Side-chain replacements in a nanobody against a bacterial divalent cation tolerance protein

The starting design was a nanobody that lay across strands, loops and a helix of a bacterial divalent cation tolerance protein. All structures and effects on binding described here were computed, not measured. Numbering is sequential along each chain and follows no antibody scheme.

Target sequence: MNIIVYTTCPNEEVARTISHKVVTERLAACVHRHQAGTSVYEWEGRVEEDSEILLMIKTKEKLYEPLEAAILEAHPYDVPEIIAVSIDNGLAAYLRWIDHLD

Starting design: QVQLVESGGGLVQAGGSLRLSCAASGYTSSSKTIGWFRQAPGKEREGVAAMNWITGYTLYADSVKGRFTISRDKGKNTVYLQMDSLKPEDTATYYCAAARRFRSHIEILQWGQGTQVTVSS

Computed backbone of the complex, before any changes:
């Protein structure tokens, strides 16, 4: 089962560090690093905006737990966004490429 | 429970240096941020510097950038604030705090008792 894991970073330095860490440690096949966007959310009764960089991480479901741990080791937030979605369909050769992670 | 003990405060002349220590015990995985705050008499308590204990990522208030350095010694469970080029306006009670960072926000979980820093002109 292949998944996409999303996490958001406060700046490009953090985004780069996490991207390289998870690929180098073979916890993800690929990370696509988005341009900075705006996160909008409620905090203590007010609507807030932060500039953040989204990482789109492709991996195997069985690697989710060690991937989450690796992100937490490098993420400056105590409670970062880390969420996963299943890949229901995809190009078979691409999905097999993801599956070759140990 | 996290317990925080500050030390290293004192009297120093302007232009001098001081190193504050914050010894922490009872660390938890959900509280990765340790910060330094300060409060001058009659003023609000303000953030000075913060560090994610695990990642080493740091934040500094603009008023102290380039003069103050936060660091850690994992072996001693201690966070330090090296204060160089001190100015009279740095005079305050300095507090260590255990905190939780959510995006740009810091939630204080536990305050230390405080240590006095006085900078004479």

The binder's CDR3 supplied most of the interface. Its Arg101 formed backbone hydrogen bonds with target Asp78 and Val79, while residues 102 to 105 covered target Tyr41, Trp43 and nearby acidic side chains. CDR1 also met target Asp78, through a hydrogen bond from Thr33 among other contacts, and CDR2 rested against target Val14 and residues 73 to 76.

The first trial was Lys32→Arg, at a lysine that hydrogen-bonded to target Asp78 and the backbone of Leu72. The predicted effect on binding was neutral, and the starting design remained the current lead. Arginine kept these bonds and added one to the target's Tyr77 backbone, but the two long, positive side chains seemed interchangeable.

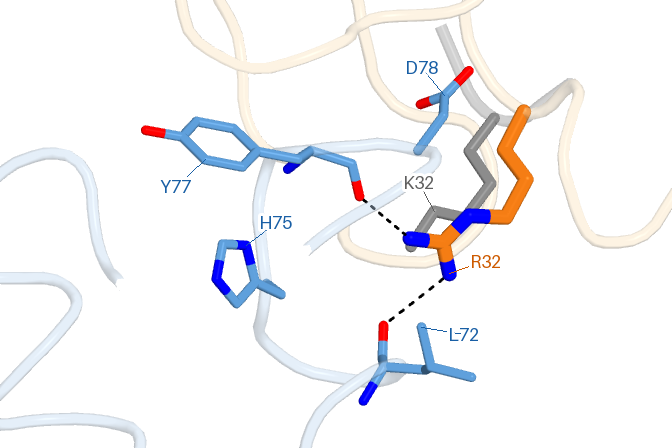
Lys32→Arg near target Leu72, Tyr77 and Asp78, with the old side chain gray, the new one orange and target residues blue. Each close-up shows one of several predicted models, with close polar atoms joined by dashes; a bond that most other predictions lack is treated as absent in the text.

The next trial combined Arg100→Val, Arg101→Lys, Arg103→Met and Ser104→Gly. The arginines had together lined target residues 76 to 79, Arg103 also formed salt bridges with target Glu52 and Glu81, and Ser104 bonded to target Asp50. The set was likely very detrimental to binding and was dropped. No reliable pose emerged, though removing so many polar groups beside an acidic surface was a plausible cause.

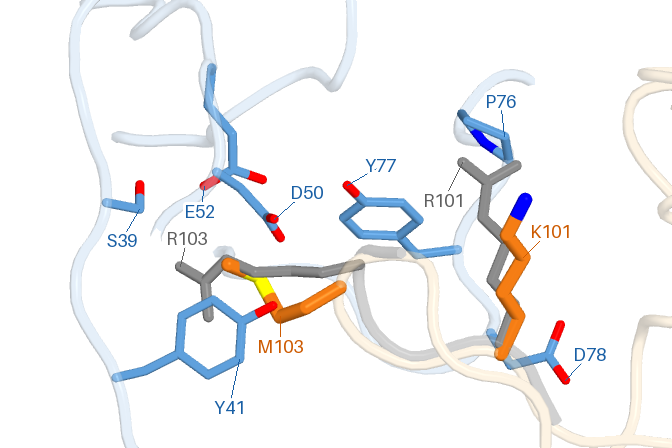
Arg103→Met and Arg101→Lys near target Asp50, Glu52, Pro76 and Tyr77.

Phe102→Trp changed a ring that lay against target Tyr41, Trp43 and Val79. It was predicted to strengthen binding and was carried into the current lead. Tryptophan packed against Trp43 and Val79 but no longer Tyr41, so the gain may have come from its broader ring covering that hydrophobic pair better.

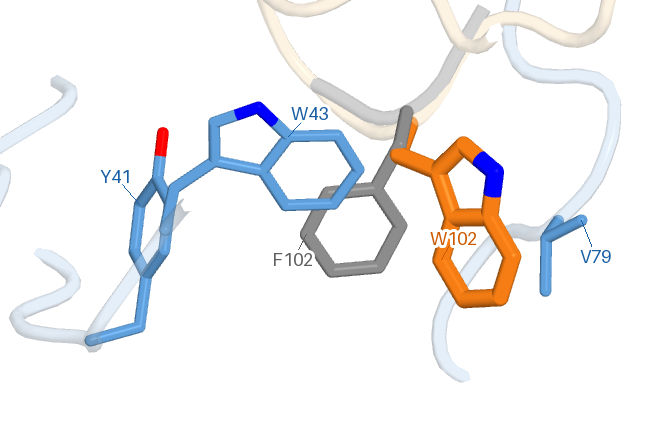
Phe102→Trp beside target Tyr41, Trp43 and Val79.

Ser30→Gly, Arg100→Leu, Trp102→Phe and Arg103→Gly followed. Ser30 had no stable contact, Arg100 leaned on target Asp78, and the other two covered the target's aromatic patch and Glu52. The computed consequence was weakened binding, so the lead stood. Leucine and phenylalanine kept their predecessors' partners, but Gly103 only grazed target Tyr77. The lost salt bridge and the smaller ring probably both mattered.

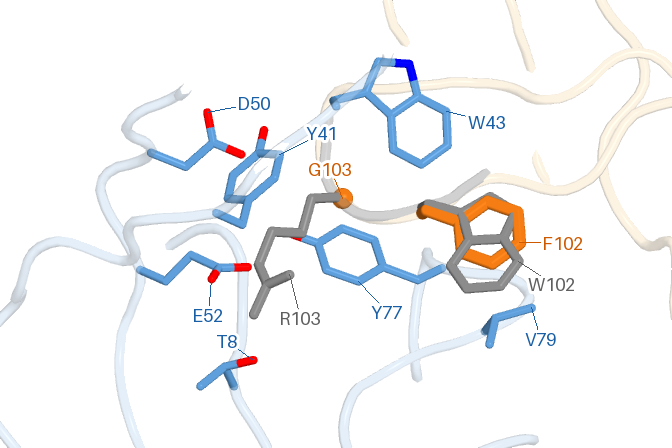
Arg103→Gly and Trp102→Phe near target Tyr41, Trp43, Glu52 and Tyr77.

Ser31→Asp, Ile54→Leu, Tyr57→Trp and Ala99→Trp were tried together. Tyr57 had packed against target Val14 and Pro76, while the others only brushed target Asp78 or Glu73. The predicted effect was strongly detrimental, and none was kept. The variant could not be placed with confidence; added bulk or a negative charge near Asp78 might have been responsible.

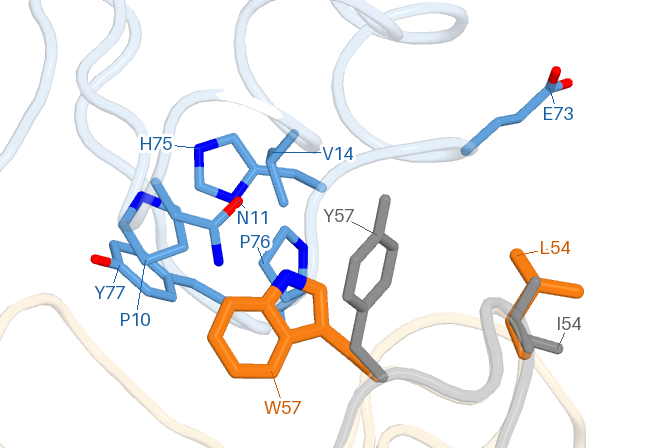
Tyr57→Trp and Ile54→Leu near target Val14, Glu73 and Pro76, with the variant laid onto the earlier design's pose.

Another trial made Ser31→Ala, Lys32→Tyr, Arg100→Tyr and Trp102→Gly, changing three neighbors of target Asp78 and the ring on target Trp43. It was expected to harm binding and was set aside. Both tyrosines packed against Asp78, with Tyr32 reaching target Val79 and Tyr100 reaching Trp43, and the CDR2 contacts shifted. The new rings apparently could not make up for losing the tryptophan and the lysine's hydrogen bonds.

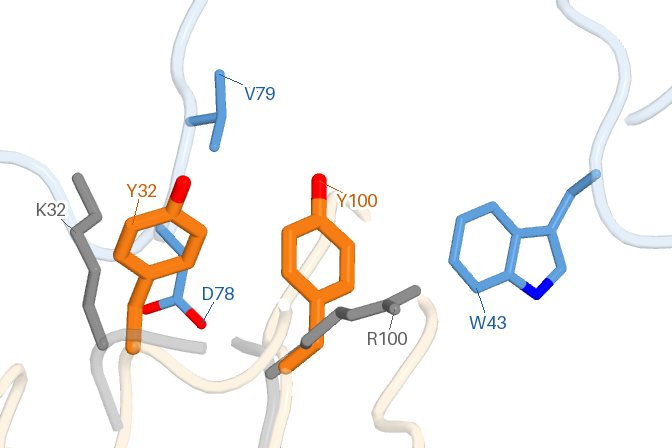
Lys32→Tyr and Arg100→Tyr near target Trp43, Asp78 and Val79, with the old binder laid onto the new pose.

Tyr57→Ser, Arg100→Tyr, Arg101→Leu and His105→Leu came next. The first three positions lined the target's 76 to 79 loop, while His105 hydrogen-bonded to target Tyr41 and packed against Trp43 and Glu48. The set was predicted to weaken binding greatly and was discarded. With no dependable pose, the cause stayed uncertain, although leucine could not have supplied the histidine's hydrogen bond.

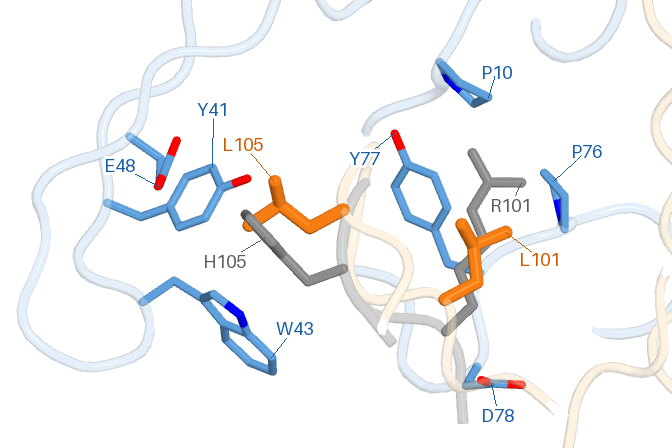
Arg101→Leu and His105→Leu near target Tyr41, Trp43, Pro76 and Tyr77.

Tyr57→Lys, Arg100→Lys, Arg101→Thr and Ser104→Gly altered the same three loop contacts and the serine bonded to target Asp50. The modelled consequence was much weaker binding, leaving the lead unchanged. Again no convincing complex formed. Tyr57 and Arg101 had both packed on target Pro76, so changing them together may have left it poorly covered.

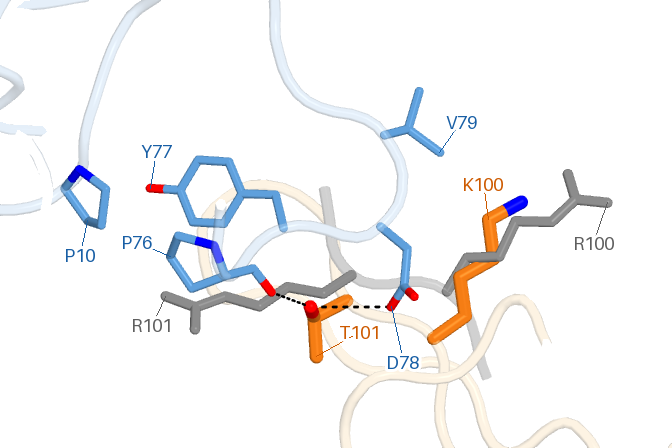
Arg101→Thr and Arg100→Lys beside target Pro76, Tyr77, Asp78 and Val79.

Arg103→Asn was then tested alone. The arginine had stretched across target Tyr41, Asp50 and Tyr77 and formed a salt bridge with Glu52. The predicted effect was detrimental, and arginine stayed. Asparagine touched only Tyr41, and a new bond from binder Ser104 to that tyrosine did not compensate. This acidic site appeared to reward length and positive charge.

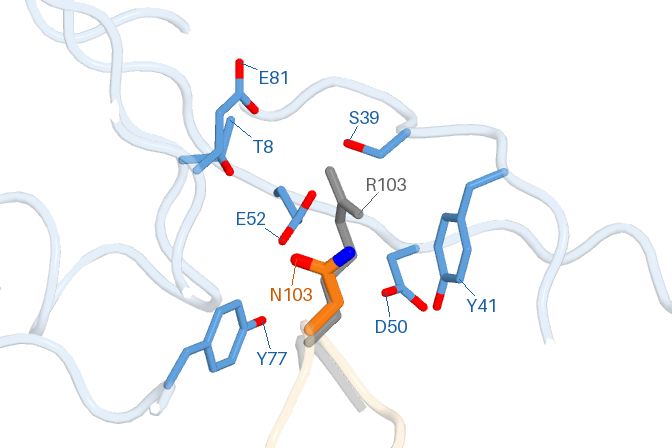
Arg103→Asn among target Tyr41, Asp50, Glu52 and Tyr77.

The following trial joined Ser31→Leu, Lys32→Phe, Thr55→Arg and Ala99→Pro. Thr55 had rested on target Ala74, and the others bordered target Asp78. The combination was likely detrimental to binding and was not adopted. Arg55 gained a salt bridge with Asp78 and bonds to the target backbone, but the hydrogen bonds from binder positions 32, 33 and 52 disappeared. The new network seemed to displace the old one rather than add to it.

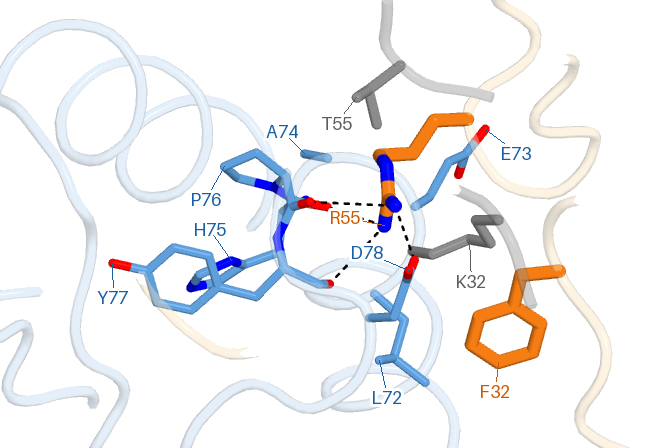
Thr55→Arg and Lys32→Phe along target residues Leu72 to Asp78.

Asn52→Trp, Thr55→Ser, Tyr57→Leu and Arg100→His chiefly changed CDR2, where Asn52 bonded to the target's Pro76 backbone, Thr55 met Ala74 and Tyr57 met Val14. They were predicted to weaken binding severely and were dropped. No trustworthy pose was available to explain this, though tryptophan may have been too large for the asparagine's place.

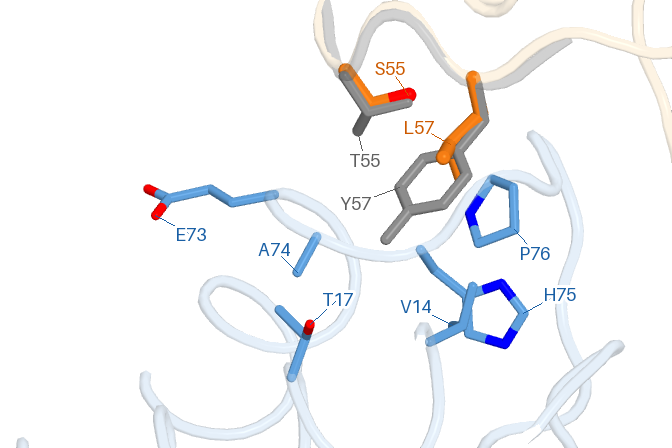
Tyr57→Leu and Thr55→Ser near target Val14, Ala74 and Pro76, with the variant laid onto the earlier design's pose.

Thr55→Asn changed only the residue resting on target Ala74. The computed consequence was strengthened binding, and this variant became the current lead. Asparagine hydrogen-bonded to the backbone of target Glu73 and His75. Carbonyl groups at a helix end often lack partners, and a compact amide probably suited them without crowding its neighbors.

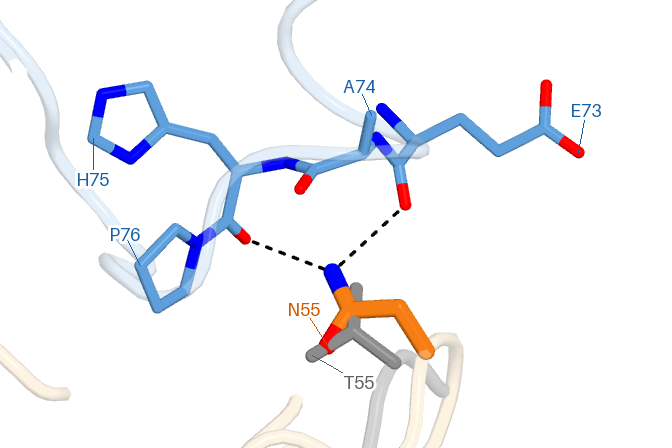
Thr55→Asn beside target Glu73, Ala74 and His75.

Ile54→Leu, Asn55→Arg, Tyr57→Lys and His105→Glu then altered the contacts with that helix end, with target Val14 and Pro76, and with target Tyr41. The predicted effect was strongly detrimental, and the lead was retained. Arg55 kept the bond to Glu73 but not His75, and Lys57 merely grazed target Ala74. Glu105 still bonded to Tyr41 but sat close to target Glu48, so repulsion may have compounded the lost packing.

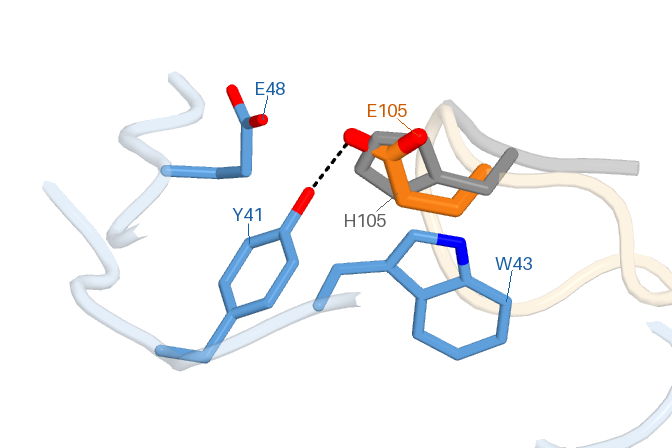
His105→Glu beside target Tyr41, Trp43 and Glu48.

Lys32→Arg returned alongside Trp53→Thr, Ser104→His and Ile106→Leu. Lys32 had bonded to target Leu72 and Asp78, and Ser104 to target Asp50; the other two had no lasting contact. The set was likely beneficial for binding, and all four entered the current lead. The contacts did not explain why: Arg32 and His104 only brushed the target, Thr53 and Leu106 stayed clear, and the sole addition was binder Tyr57 packing on target His75. No single replacement could be credited.

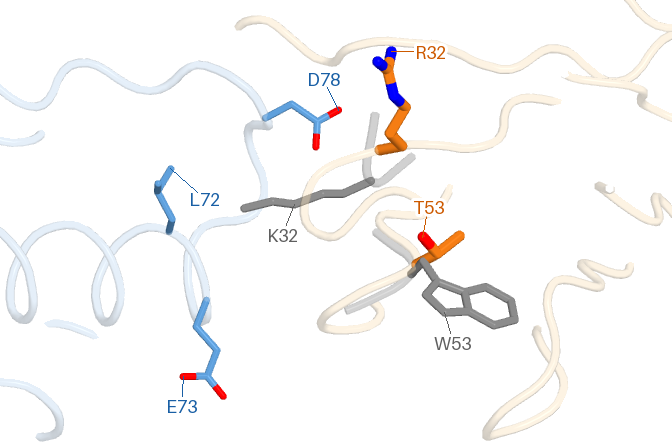
Lys32→Arg and Trp53→Thr near target Leu72, Glu73 and Asp78.

Ser31→Tyr, Arg32→Met, Arg101→Ser and Trp102→Phe were tested next. The CDR1 pair had little contact, whereas Arg101 packed on target Pro76 and Tyr77, and Trp102 on target Trp43 and Val79. The set was expected to weaken binding greatly and was rejected. Ser101 preserved the backbone hydrogen bonds but lost the packing on Pro76 and Tyr77, and binder Tyr57 left target Val14. Backbone pairing alone seemed insufficient.

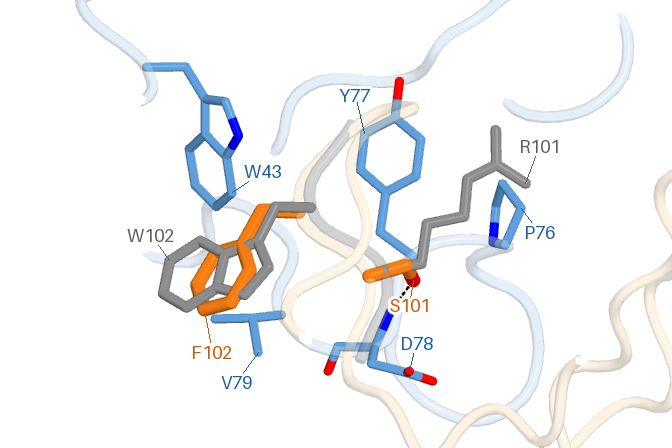
Arg101→Ser and Trp102→Phe near target Trp43, Pro76, Tyr77 and Val79.

Tyr57→Trp, Trp102→Arg, Arg103→Asn and His105→Trp changed the residues covering target Val14, Trp43, Glu52 and Tyr41. The predicted consequence was much weaker binding, and the lead held. Trp57 spread onto target Glu13 and Thr17, Trp105 kept the histidine's partners, and Arg102 bonded to the target's Glu42 backbone. These contacts probably could not offset losing the ring at 102 and the salt bridge at 103, where asparagine offered Glu52 only a hydrogen bond.

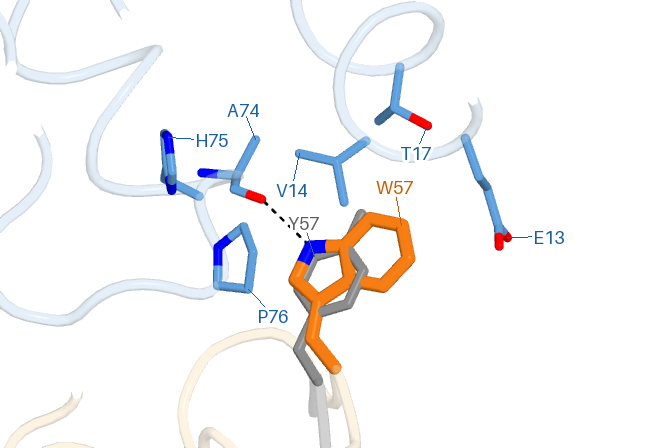
Tyr57→Trp near target Glu13, Val14, Thr17 and Pro76.

Arg100→Leu changed a side chain lying against target Asp78. Its predicted effect was neutral, so arginine was kept. Leucine packed on Asp78 and target Val79, suggesting that positive charge was not essential here.

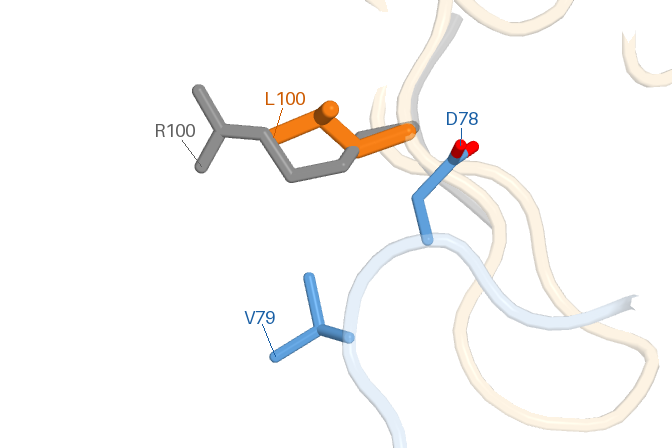
Arg100→Leu beside target Asp78 and Val79.

The best design carried Lys32→Arg, Trp53→Thr, Thr55→Asn, Phe102→Trp, Ser104→His and Ile106→Leu. It had a confidently modelled interface and was predicted to bind far better than the starting design.

Final design: QVQLVESGGGLVQAGGSLRLSCAASGYTSSSRTIGWFRQAPGKEREGVAAMNTINGYTLYADSVKGRFTISRDKGKNTVYLQMDSLKPEDTATYYCAAARRWRHHLEILQWGQGTQVTVSS

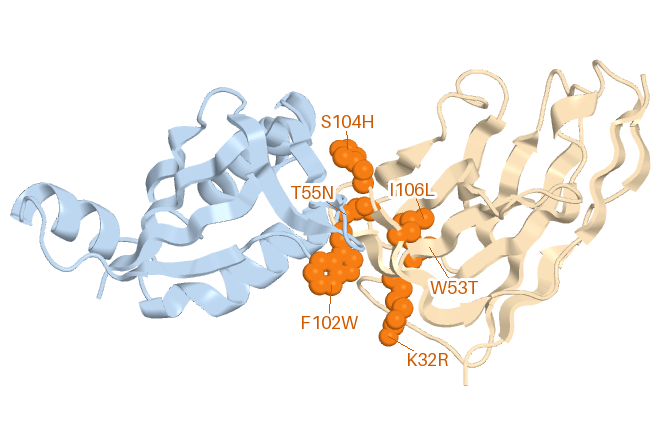
The final complex, with the target pale blue, the binder pale orange and side chains that differ from the start as orange spheres.

For this target, the predictions favored a binder that paired its backbone at position 101 with target Asp78 and Val79, while Thr33 also bonded to Asp78. Single replacements gave the clearest side-chain preferences: a broad tryptophan ring at 102 for target Trp43 and Val79, a long, positive arginine at 103 for target Glu52, and a compact asparagine at 55 for the backbone at the helix end.

The predictions also favored keeping Tyr57 against target Val14 and Pro76, Arg101 along target Pro76 and Tyr77, and His105 against target Tyr41. Every variant that altered one of these fared much worse, although each carried other replacements too. Position 32 accepted lysine or arginine, and position 100 arginine or leucine. The changes to avoid were shrinking residue 102 or 103, probably placing a negative charge near target Glu48, and trading established packing and hydrogen bonds for new contacts elsewhere.